# Reading a minibinder's interface with CheY, edit by edit

The target is CheY from Cupriavidus, a member of the response regulator family known for relaying signals in bacterial chemotaxis.

Target sequence: MVAVIDDDPTIVESISDLLASVGHATLCFATATALLECPYLDAIACLISDIRMPVINGWQLAAILQQRRPGLQVVLMTAHDPAECGTHALPPDSVRILRKPFEAQQLLSAVEHAIGSRR

Starting minibinder, 91 residues: SKKEFLEKFDKFIDDYVKRKGIKGGPTVKHYFRDFLENVSYKNRRTFLDGFDILSEYLFDEFLEMGMSEEEIDEILEEVRKFLEENYDLAN

Here is the predicted structure of the unmutated complex.
């Protein structure tokens, strides 16, 4: 399954629709905390998350998940913030960056690459 | 509506776990209920595929809780049948 985290329900709905159109089952969360409290975290193959989030940002979430689910692949969505570019500390194979604005095919390619890389 | 679907699911699962004497019934229900709260209902096929993926994970979890393989296979099959039959109510 693919999990999507964004506090904007319009963004979540759009990504959800796109993922469904190519056959991906999707879980939708408004916050990083809601995902981290999920009792079936091991059933998630790929996470799509906004970087800029209150309390727990996307980089912090990815770091937490690397400890709890080392095989989980993460796609982080960024809005061209220079501060976000300088904090890349995770292994390159487990984290991918998708720069906003992005086209539907860019998101789908990132997800397919991430799912193909989970080994 | 999703609310009506979840109310019907709650009645179904509460009755099932009581009738069968499922060990850890409230925990078993919580796994299904949390999934149904967070899964996308946008497409019938991907909704059911999501449940099938969840089921593979839950098999091991329910074994660790002390359920037999037969009990696990049965509840997973019965829940899947419920979801298939009632998916349209969620719209």
């Amino acid at each position: 399954m693919v999990a999507v985290i964004d506090d904007d329900p319009t963004i979540v709905e759009s990504i959800s629709d796109l993922l469904a159109s190519v056959g991906h089952a999707t879980l939708c969360f408004a916050t990083a905390t809601a995902l981290l409290e999920c009792p079936y975290l091991d059933a998630i193959a790929c996470l799509i998350s906004d970087i800029r989030m209150p309390v727990i940002n996307g980089w912090q979430l990815a770091a937490i998940l690397q400890q709890r689910r080392p095989g989980l692949q993460v796609v982080l969505m960024t809005a061209h913030d220079p501060a976000e570019c300088g904090t890349h500390a995770l292994p390159p194979d487990s984290v991918r960056i998708l720069r906003k604005p992005f086209e539907a095919q860019q998101l789908l390619s990132a997800v397919e690459h991430a799912i193909g890389s989970r080994r | 509506s999703k609310k009506e679907f979840l109310e019907k699911f709650d009645k179904f699962i509460d009755d099932y776990v009581k009738r069968k004497g499922i060990k850890g019934g409230p925990t078993v229900k919580h796994y299904f209920r949390d999934f149904l709260e967070n899964v996308s209902y946008k497409n019938r096929r991907t909704f059911l595929d999501g449940f099938d993926i969840l089921s593979e994970y839950l098999f091991d979890e329910f074994l660790e809780m002390g359920m037999s393989e037969e009990e696990i296979d049965e509840i997973l099959e019965e829940v899947r049948k419920f979801l298939e039959e009632n998916y349209d109510l969620a719209n």

The site on the target spans a strand (T26 to F29), the loop leading into it (G23 to A25), a second loop (C38 to Y40), nearby helical residues including E13, D17, D42 and A43, and M1 at the start of the chain. The binder faces it with its second and third helices and the loop between them.

All structures and binding effects here are computed predictions, not experimental measurements. In each round, a script makes substitutions in the parent, meaning the best binder so far, and the variant is compared with that parent.

## Round 1: T46->M + L54->Y

Problem: In the binder's third helix, T46 rests against target G23 and H24, and L54 against target Y40. What happens when both grow?

Solution: Predicted affinity is much lower, and the variant has no reliable docked position. Crowding is plausible, but either substitution could be responsible. Both are discarded.

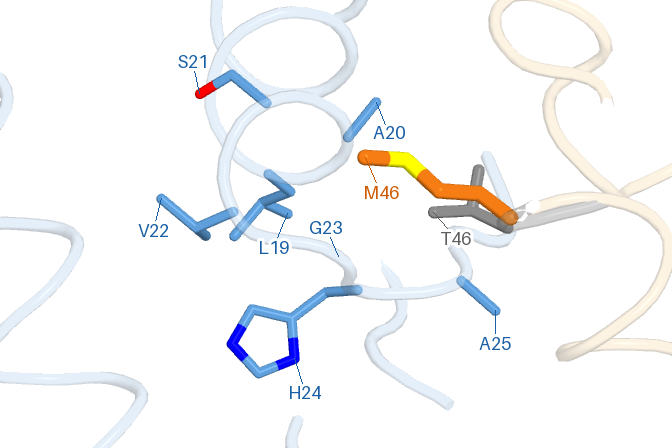
T46->M is overlaid on the parent's pose near target G23 and H24, with the old side chain gray, the new one orange and target residues blue. In every panel, a dashed line is a polar contact in that particular model; only those that persist from model to model count as bonds in the text.

## Round 2: G50->S

Problem: Binder G50, also in the third helix, only grazes target M1 and A25. How does serine fare here?

Solution: The substitution is predicted to be very harmful, leaving the binding arrangement uncertain. The helix may lie so close to the target that even a small side chain intrudes. Glycine stays.

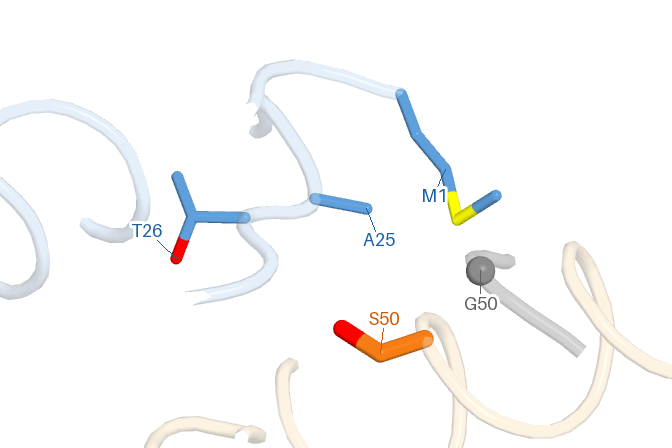
G50->S is shown with target M1, A25 and T26.

## Round 3: V39->T

Problem: V39, in the binder's connecting loop, brushes target T26 and L27. What does swapping a methyl group for a hydroxyl do?

Solution: Predicted affinity falls, so valine remains. T39 hydrogen bonds to the backbone of target T26, but binder S40 stops packing on that residue. Binder Y57 also leaves target Y40 and moves its hydrogen bond from target P39 to D42. The new bond apparently fails to pay for these shifts.

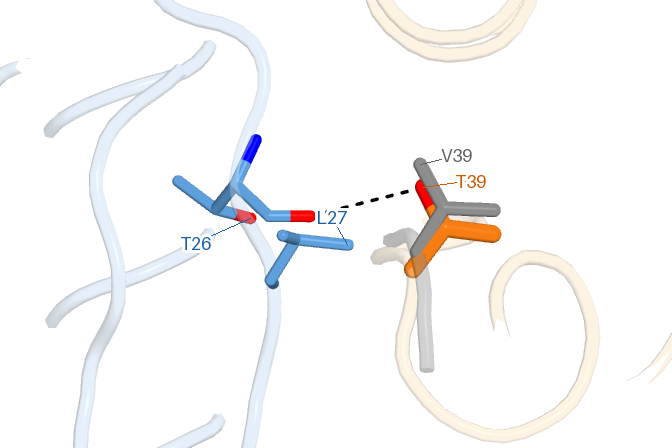
V39->T appears beside target T26 and L27.

## Round 4: S40->G + Y57->P

Problem: Binder loop residue S40 hydrogen bonds to target S16 and packs on target T26, pairing with it backbone to backbone. Y57, in the third helix, bonds to the backbone of target P39 and lies against Y40, D42 and A43. What follows from replacing both?

Solution: The pair is predicted to be very harmful and is dropped. G40 retains only the backbone pairing, while P57 scarcely reaches target Y40 and A43. Lost packing and a proline-strained helix are both candidates, and their effects cannot be separated.

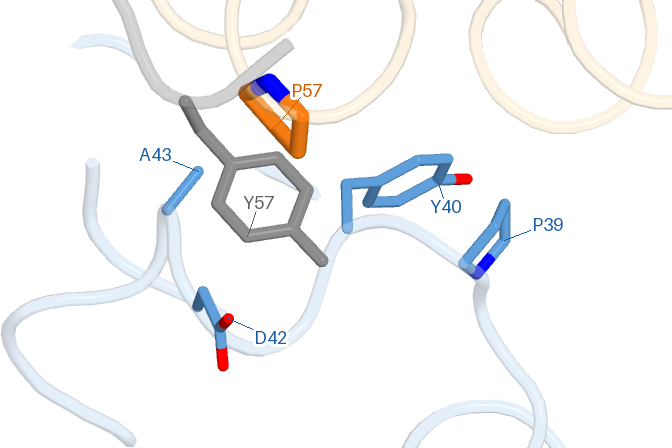
Y57->P is shown with target P39, Y40, D42 and A43.

## Round 5: R45->Y + I53->L

Problem: On the binder's third helix, R45 just reaches target G23 and I53 packs against target M1. How do tyrosine and leucine compare?

Solution: Together they lower predicted affinity, and neither is kept. Y45 finds no lasting partner on the target, while L53 still meets M1. These contacts do little to explain the decline.

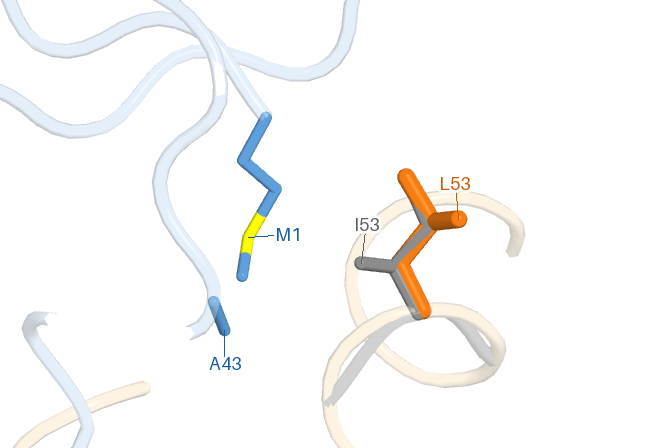
I53->L is drawn near target M1 and A43.

## Round 6: Y57->W

Problem: Binder Y57 covers target Y40, D42 and A43 and bonds to the P39 backbone. What does a larger aromatic ring change?

Solution: The swap is predicted to be harmless, with no clear gain, so tyrosine stays. W57 packs on target P39 and Y40 without the hydrogen bond, suggesting that a broad ring can compensate for its loss.

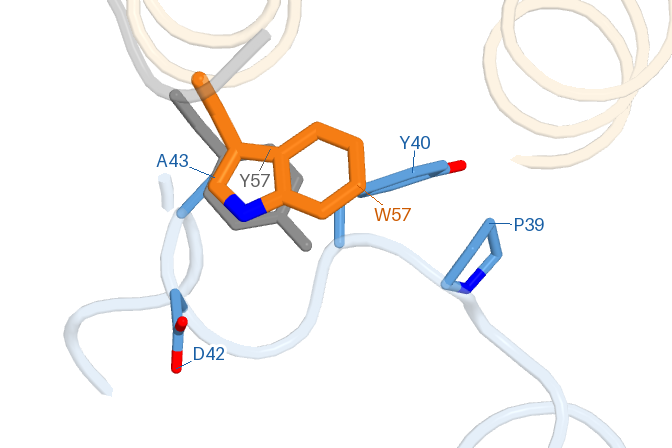
Y57->W is shown with target P39, Y40, D42 and A43.

## Round 7: F35->H

Problem: F35, in the binder's second helix, nestles against target M1, L27 and Y40, and its backbone bonds to Y40. Can histidine do the same job?

Solution: Predicted affinity is lower, and phenylalanine is retained. H35 preserves the contacts with target M1 and Y40 but loses L27, which binder V39 picks up. A smaller, polar ring probably fills this greasy patch less well.

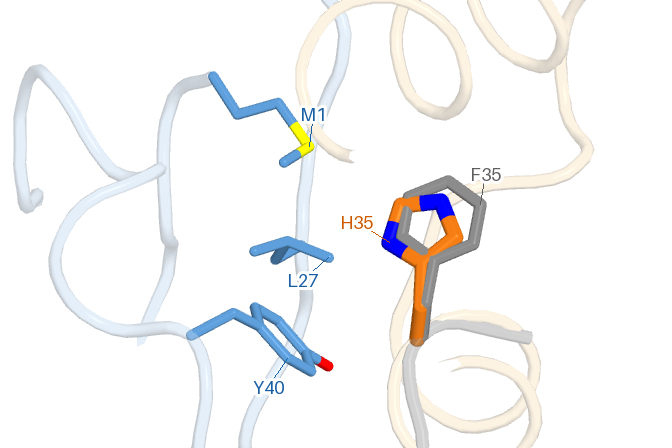
F35->H is drawn among target M1, L27 and Y40.

## Round 8: G50->W

Problem: Binder G50 makes only glancing contact with target M1 and A25. What about the largest side chain?

Solution: Tryptophan is predicted to be very harmful, yielding no dependable model of the complex. Together with the serine result, this suggests there is no spare room here. G50 stays.

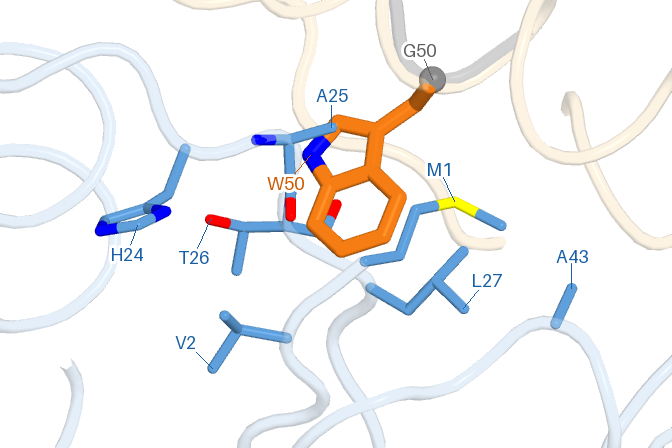
G50->W is overlaid on the parent's pose near target M1, A25 and L27.

## Round 9: S40->T

Problem: Binder S40 bonds to target S16 and lies along target T26. Threonine keeps the hydroxyl and adds a methyl group, so what is the effect?

Solution: Predicted affinity drops sharply, and the binder cannot be placed with confidence. Branching next to the backbone may disturb the loop's pairing with the target strand. Serine is kept.

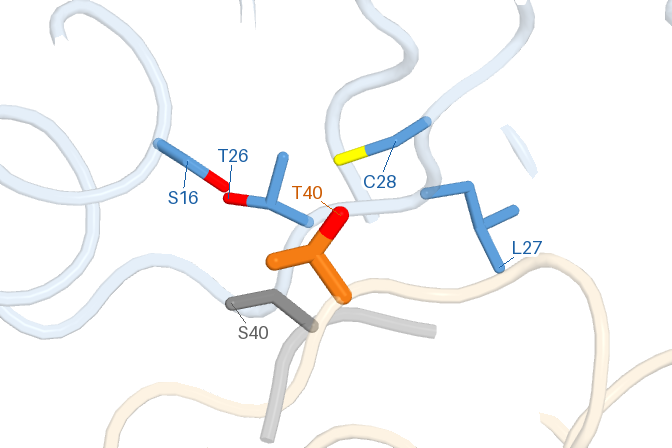
S40->T is overlaid on the parent's pose beside target S16 and T26.

## Round 10: I53->E

Problem: Binder I53 makes a nonpolar contact with target M1. How does an acidic side chain fare in its place?

Solution: Glutamate is predicted to be helpful, and this variant becomes the parent. E53 still packs on target M1 and adds a hydrogen bond to its backbone. Its carbon stem and polar tip likely serve both roles, which isoleucine and leucine cannot do. Elsewhere, binder H30 gains contact with target P39, while binder Y57 loses its bond to that residue.

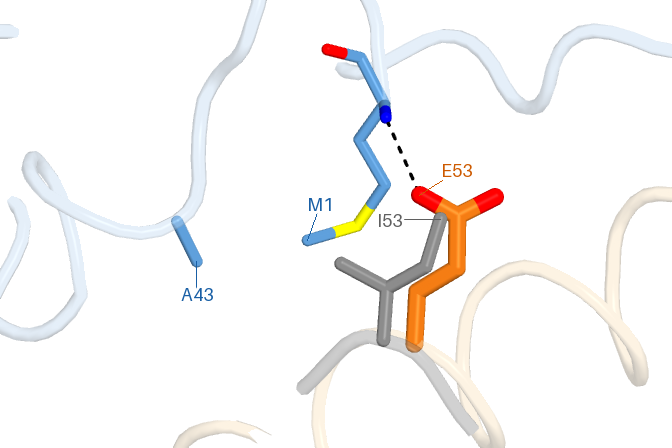
I53->E is shown with target M1 and A43.

## Round 11: F35->L

Problem: Binder F35 spans target M1, L27 and Y40. Is a nonpolar side chain without a ring equivalent?

Solution: Predicted affinity is far lower, so F35 remains. L35 holds on to target Y40 but reaches neither M1 nor L27, and binder K42 loses its salt bridge to target D17. Considering histidine too, the patch seems to need a side chain that is both broad and nonpolar.

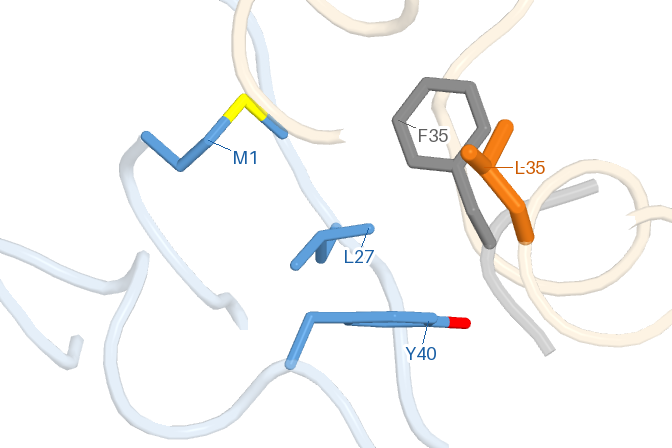
F35->L is drawn among target M1, L27 and Y40.

## Round 12: L54->I

Problem: Binder L54 leans on target Y40. Does it matter where the side chain branches?

Solution: Isoleucine is predicted to be harmful and is not adopted. I54 still touches target Y40, but binder H30, F35 and V39 lose their packing on target P39, M1 and L27, respectively. The altered shape may shift how the helices sit.

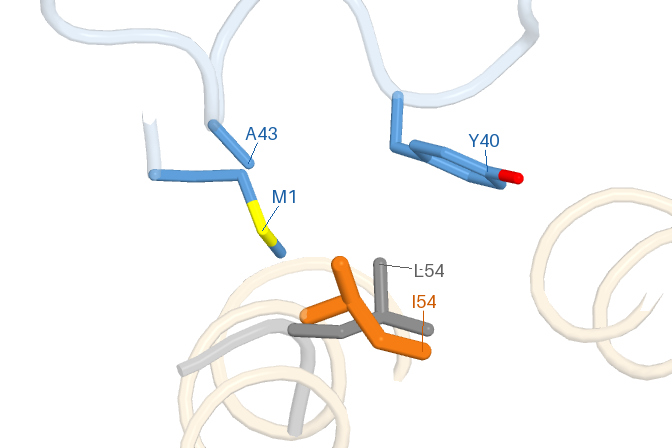
L54->I appears with target M1, Y40 and A43.

## Round 13: D34->H

Problem: D34, in the binder's second helix, packs on target P39 and Y40, bonding to Y40 through both backbone and side chain. What does histidine do here?

Solution: Predicted affinity rises, and H34 joins the parent. It gives up the backbone bond but keeps the side-chain bond to target Y40, and extends its packing to F29 and C38. The ring probably covers more of this largely nonpolar surface while still offering a polar partner.

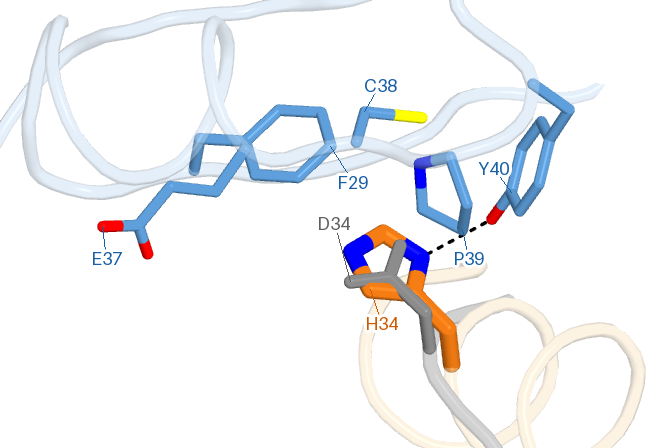
D34->H is shown with target F29, C38, P39 and Y40.

## Round 14: N38->H + T46->V

Problem: N38, in the binder's second helix, pairs backbones with target C28 and packs on F29. Binder T46 now touches target A20, G23 and H24. How does this combination perform?

Solution: It is predicted to be helpful, and both substitutions carry forward. H38 keeps the old contacts and adds a side-chain hydrogen bond to the backbone of target C28. V46 trades target A20 for A25, and binder L54 gains target M1. The extra bond or the more nonpolar packing could explain the gain, but neither substitution is tested alone.

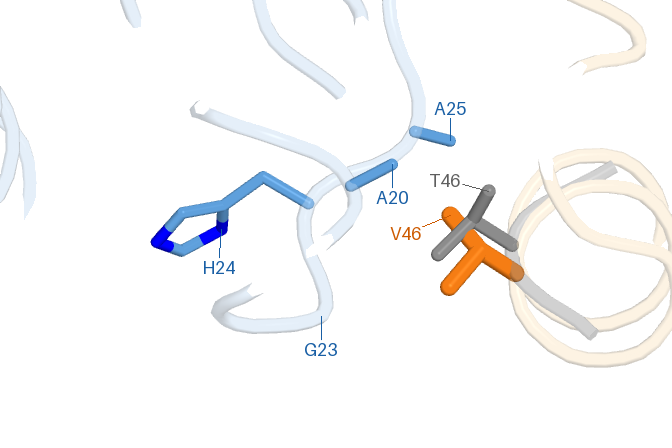
T46->V is drawn beside target A20, G23, H24 and A25.

## Round 15: L54->P

Problem: Binder L54 now sits against both target M1 and Y40. What does proline do at this helical position?

Solution: Predicted affinity is much lower, so leucine stays. P54 touches the same target residues, although binder H30 loses target P39. The contacts explain little here, and the likelier cause is that proline, lacking a backbone NH, disrupts the helix.

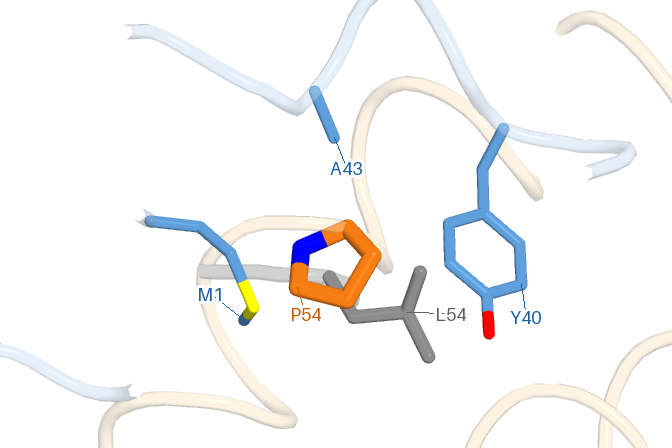
L54->P is shown with target M1, Y40 and A43.

## Round 16: K23->E

Problem: Binder K23 lies in a loop with no consistent target contact. Does reversing its charge matter?

Solution: Predicted affinity is about the same, and the parent stands. E23 also stays clear of the target, so its charge probably has little to act on.

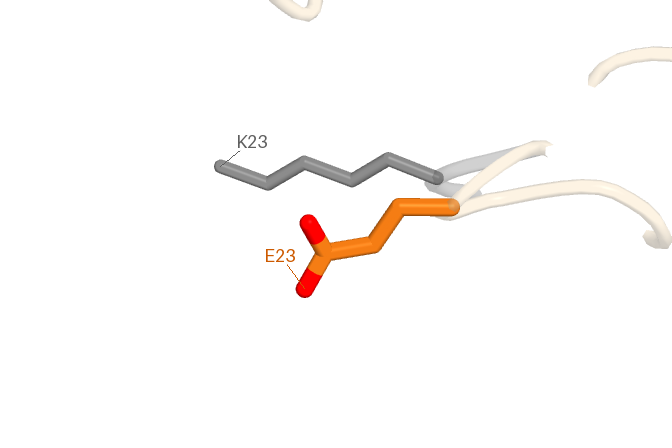
K23->E is shown with no target residue close enough to draw.

## Round 17: G24->K

Problem: G24, in the same binder loop, has no regular partner on the target. What does a long, positive side chain bring?

Solution: Lysine is predicted to be harmless but offers no advantage, and is not kept. K24 forms no stable target contact and presumably has room that a side chain at position 50 lacks.

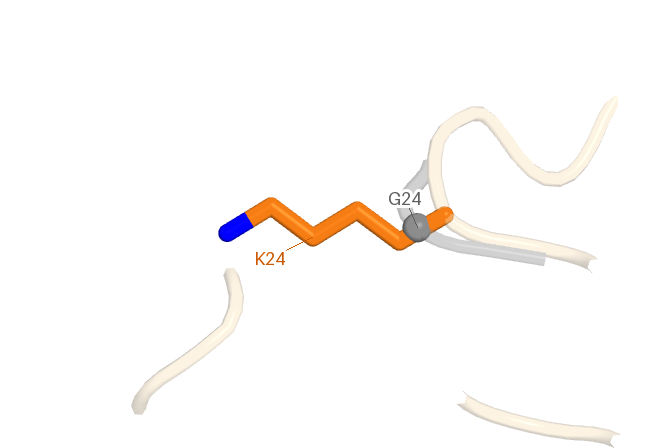
G24->K is shown without any nearby target residue.

## Round 18: P26->S

Problem: Binder P26, in the second helix, makes no sustained contact with the target. What happens without its rigid ring?

Solution: Predicted affinity is essentially unchanged, so the parent is retained. S26 likewise stays off the target, which probably explains the indifference.

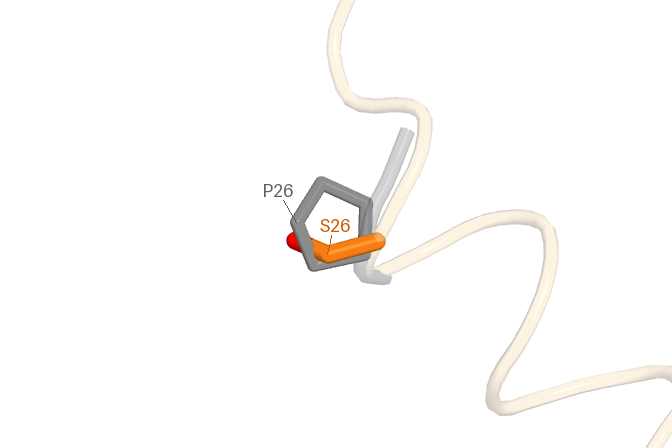
P26->S is shown with no target residue in drawing range.

## The final design

The best design overall comes from round 14 and carries D34->H + N38->H + T46->V + I53->E. Its predicted affinity is much higher than the starting binder's, and its interface is modelled with confidence.

Final sequence: SKKEFLEKFDKFIDDYVKRKGIKGGPTVKHYFRHFLEHVSYKNRRVFLDGFDELSEYLFDEFLEMGMSEEEIDEILEEVRKFLEENYDLAN

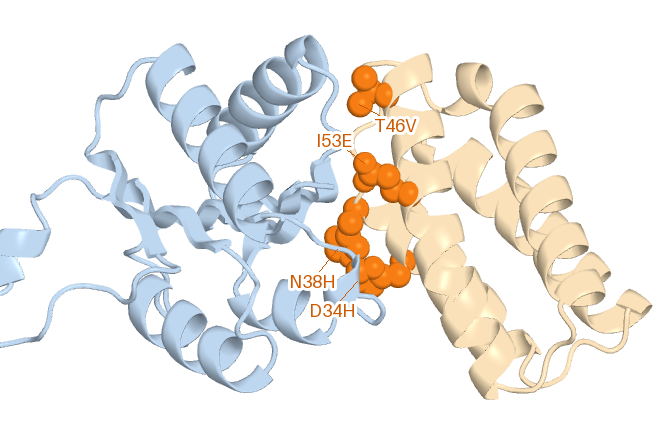
The final complex shows the target in pale blue, the binder in pale orange and the substituted side chains as orange spheres.

## What this target wants from a binder

The predictions favor nonpolar coverage of target M1, L27 and Y40, supplied by phenylalanine at binder position 35 and leucine at 54. An aromatic ring at 57, either tyrosine or tryptophan, extends that coverage, while binder H30 and Y31 rest on target P39.

Around this core, they favor side chains that both pack and hydrogen bond: histidine at binder position 34 for target Y40, and glutamate at 53 for target M1. Binder H38 and V46 are supported as a pair. The modelled interface also retains backbone pairing from binder positions 38 and 40 to target C28 and T26, and salt bridges from binder K42 to target E13 and D17, though K42 itself is never varied.

On the binder, the predictions argue against adding a side chain at G50, putting threonine at 39 or 40, shrinking F35, or replacing L54 with isoleucine or proline. The substitutions tried at 23, 24 and 26, away from the target, make little predicted difference.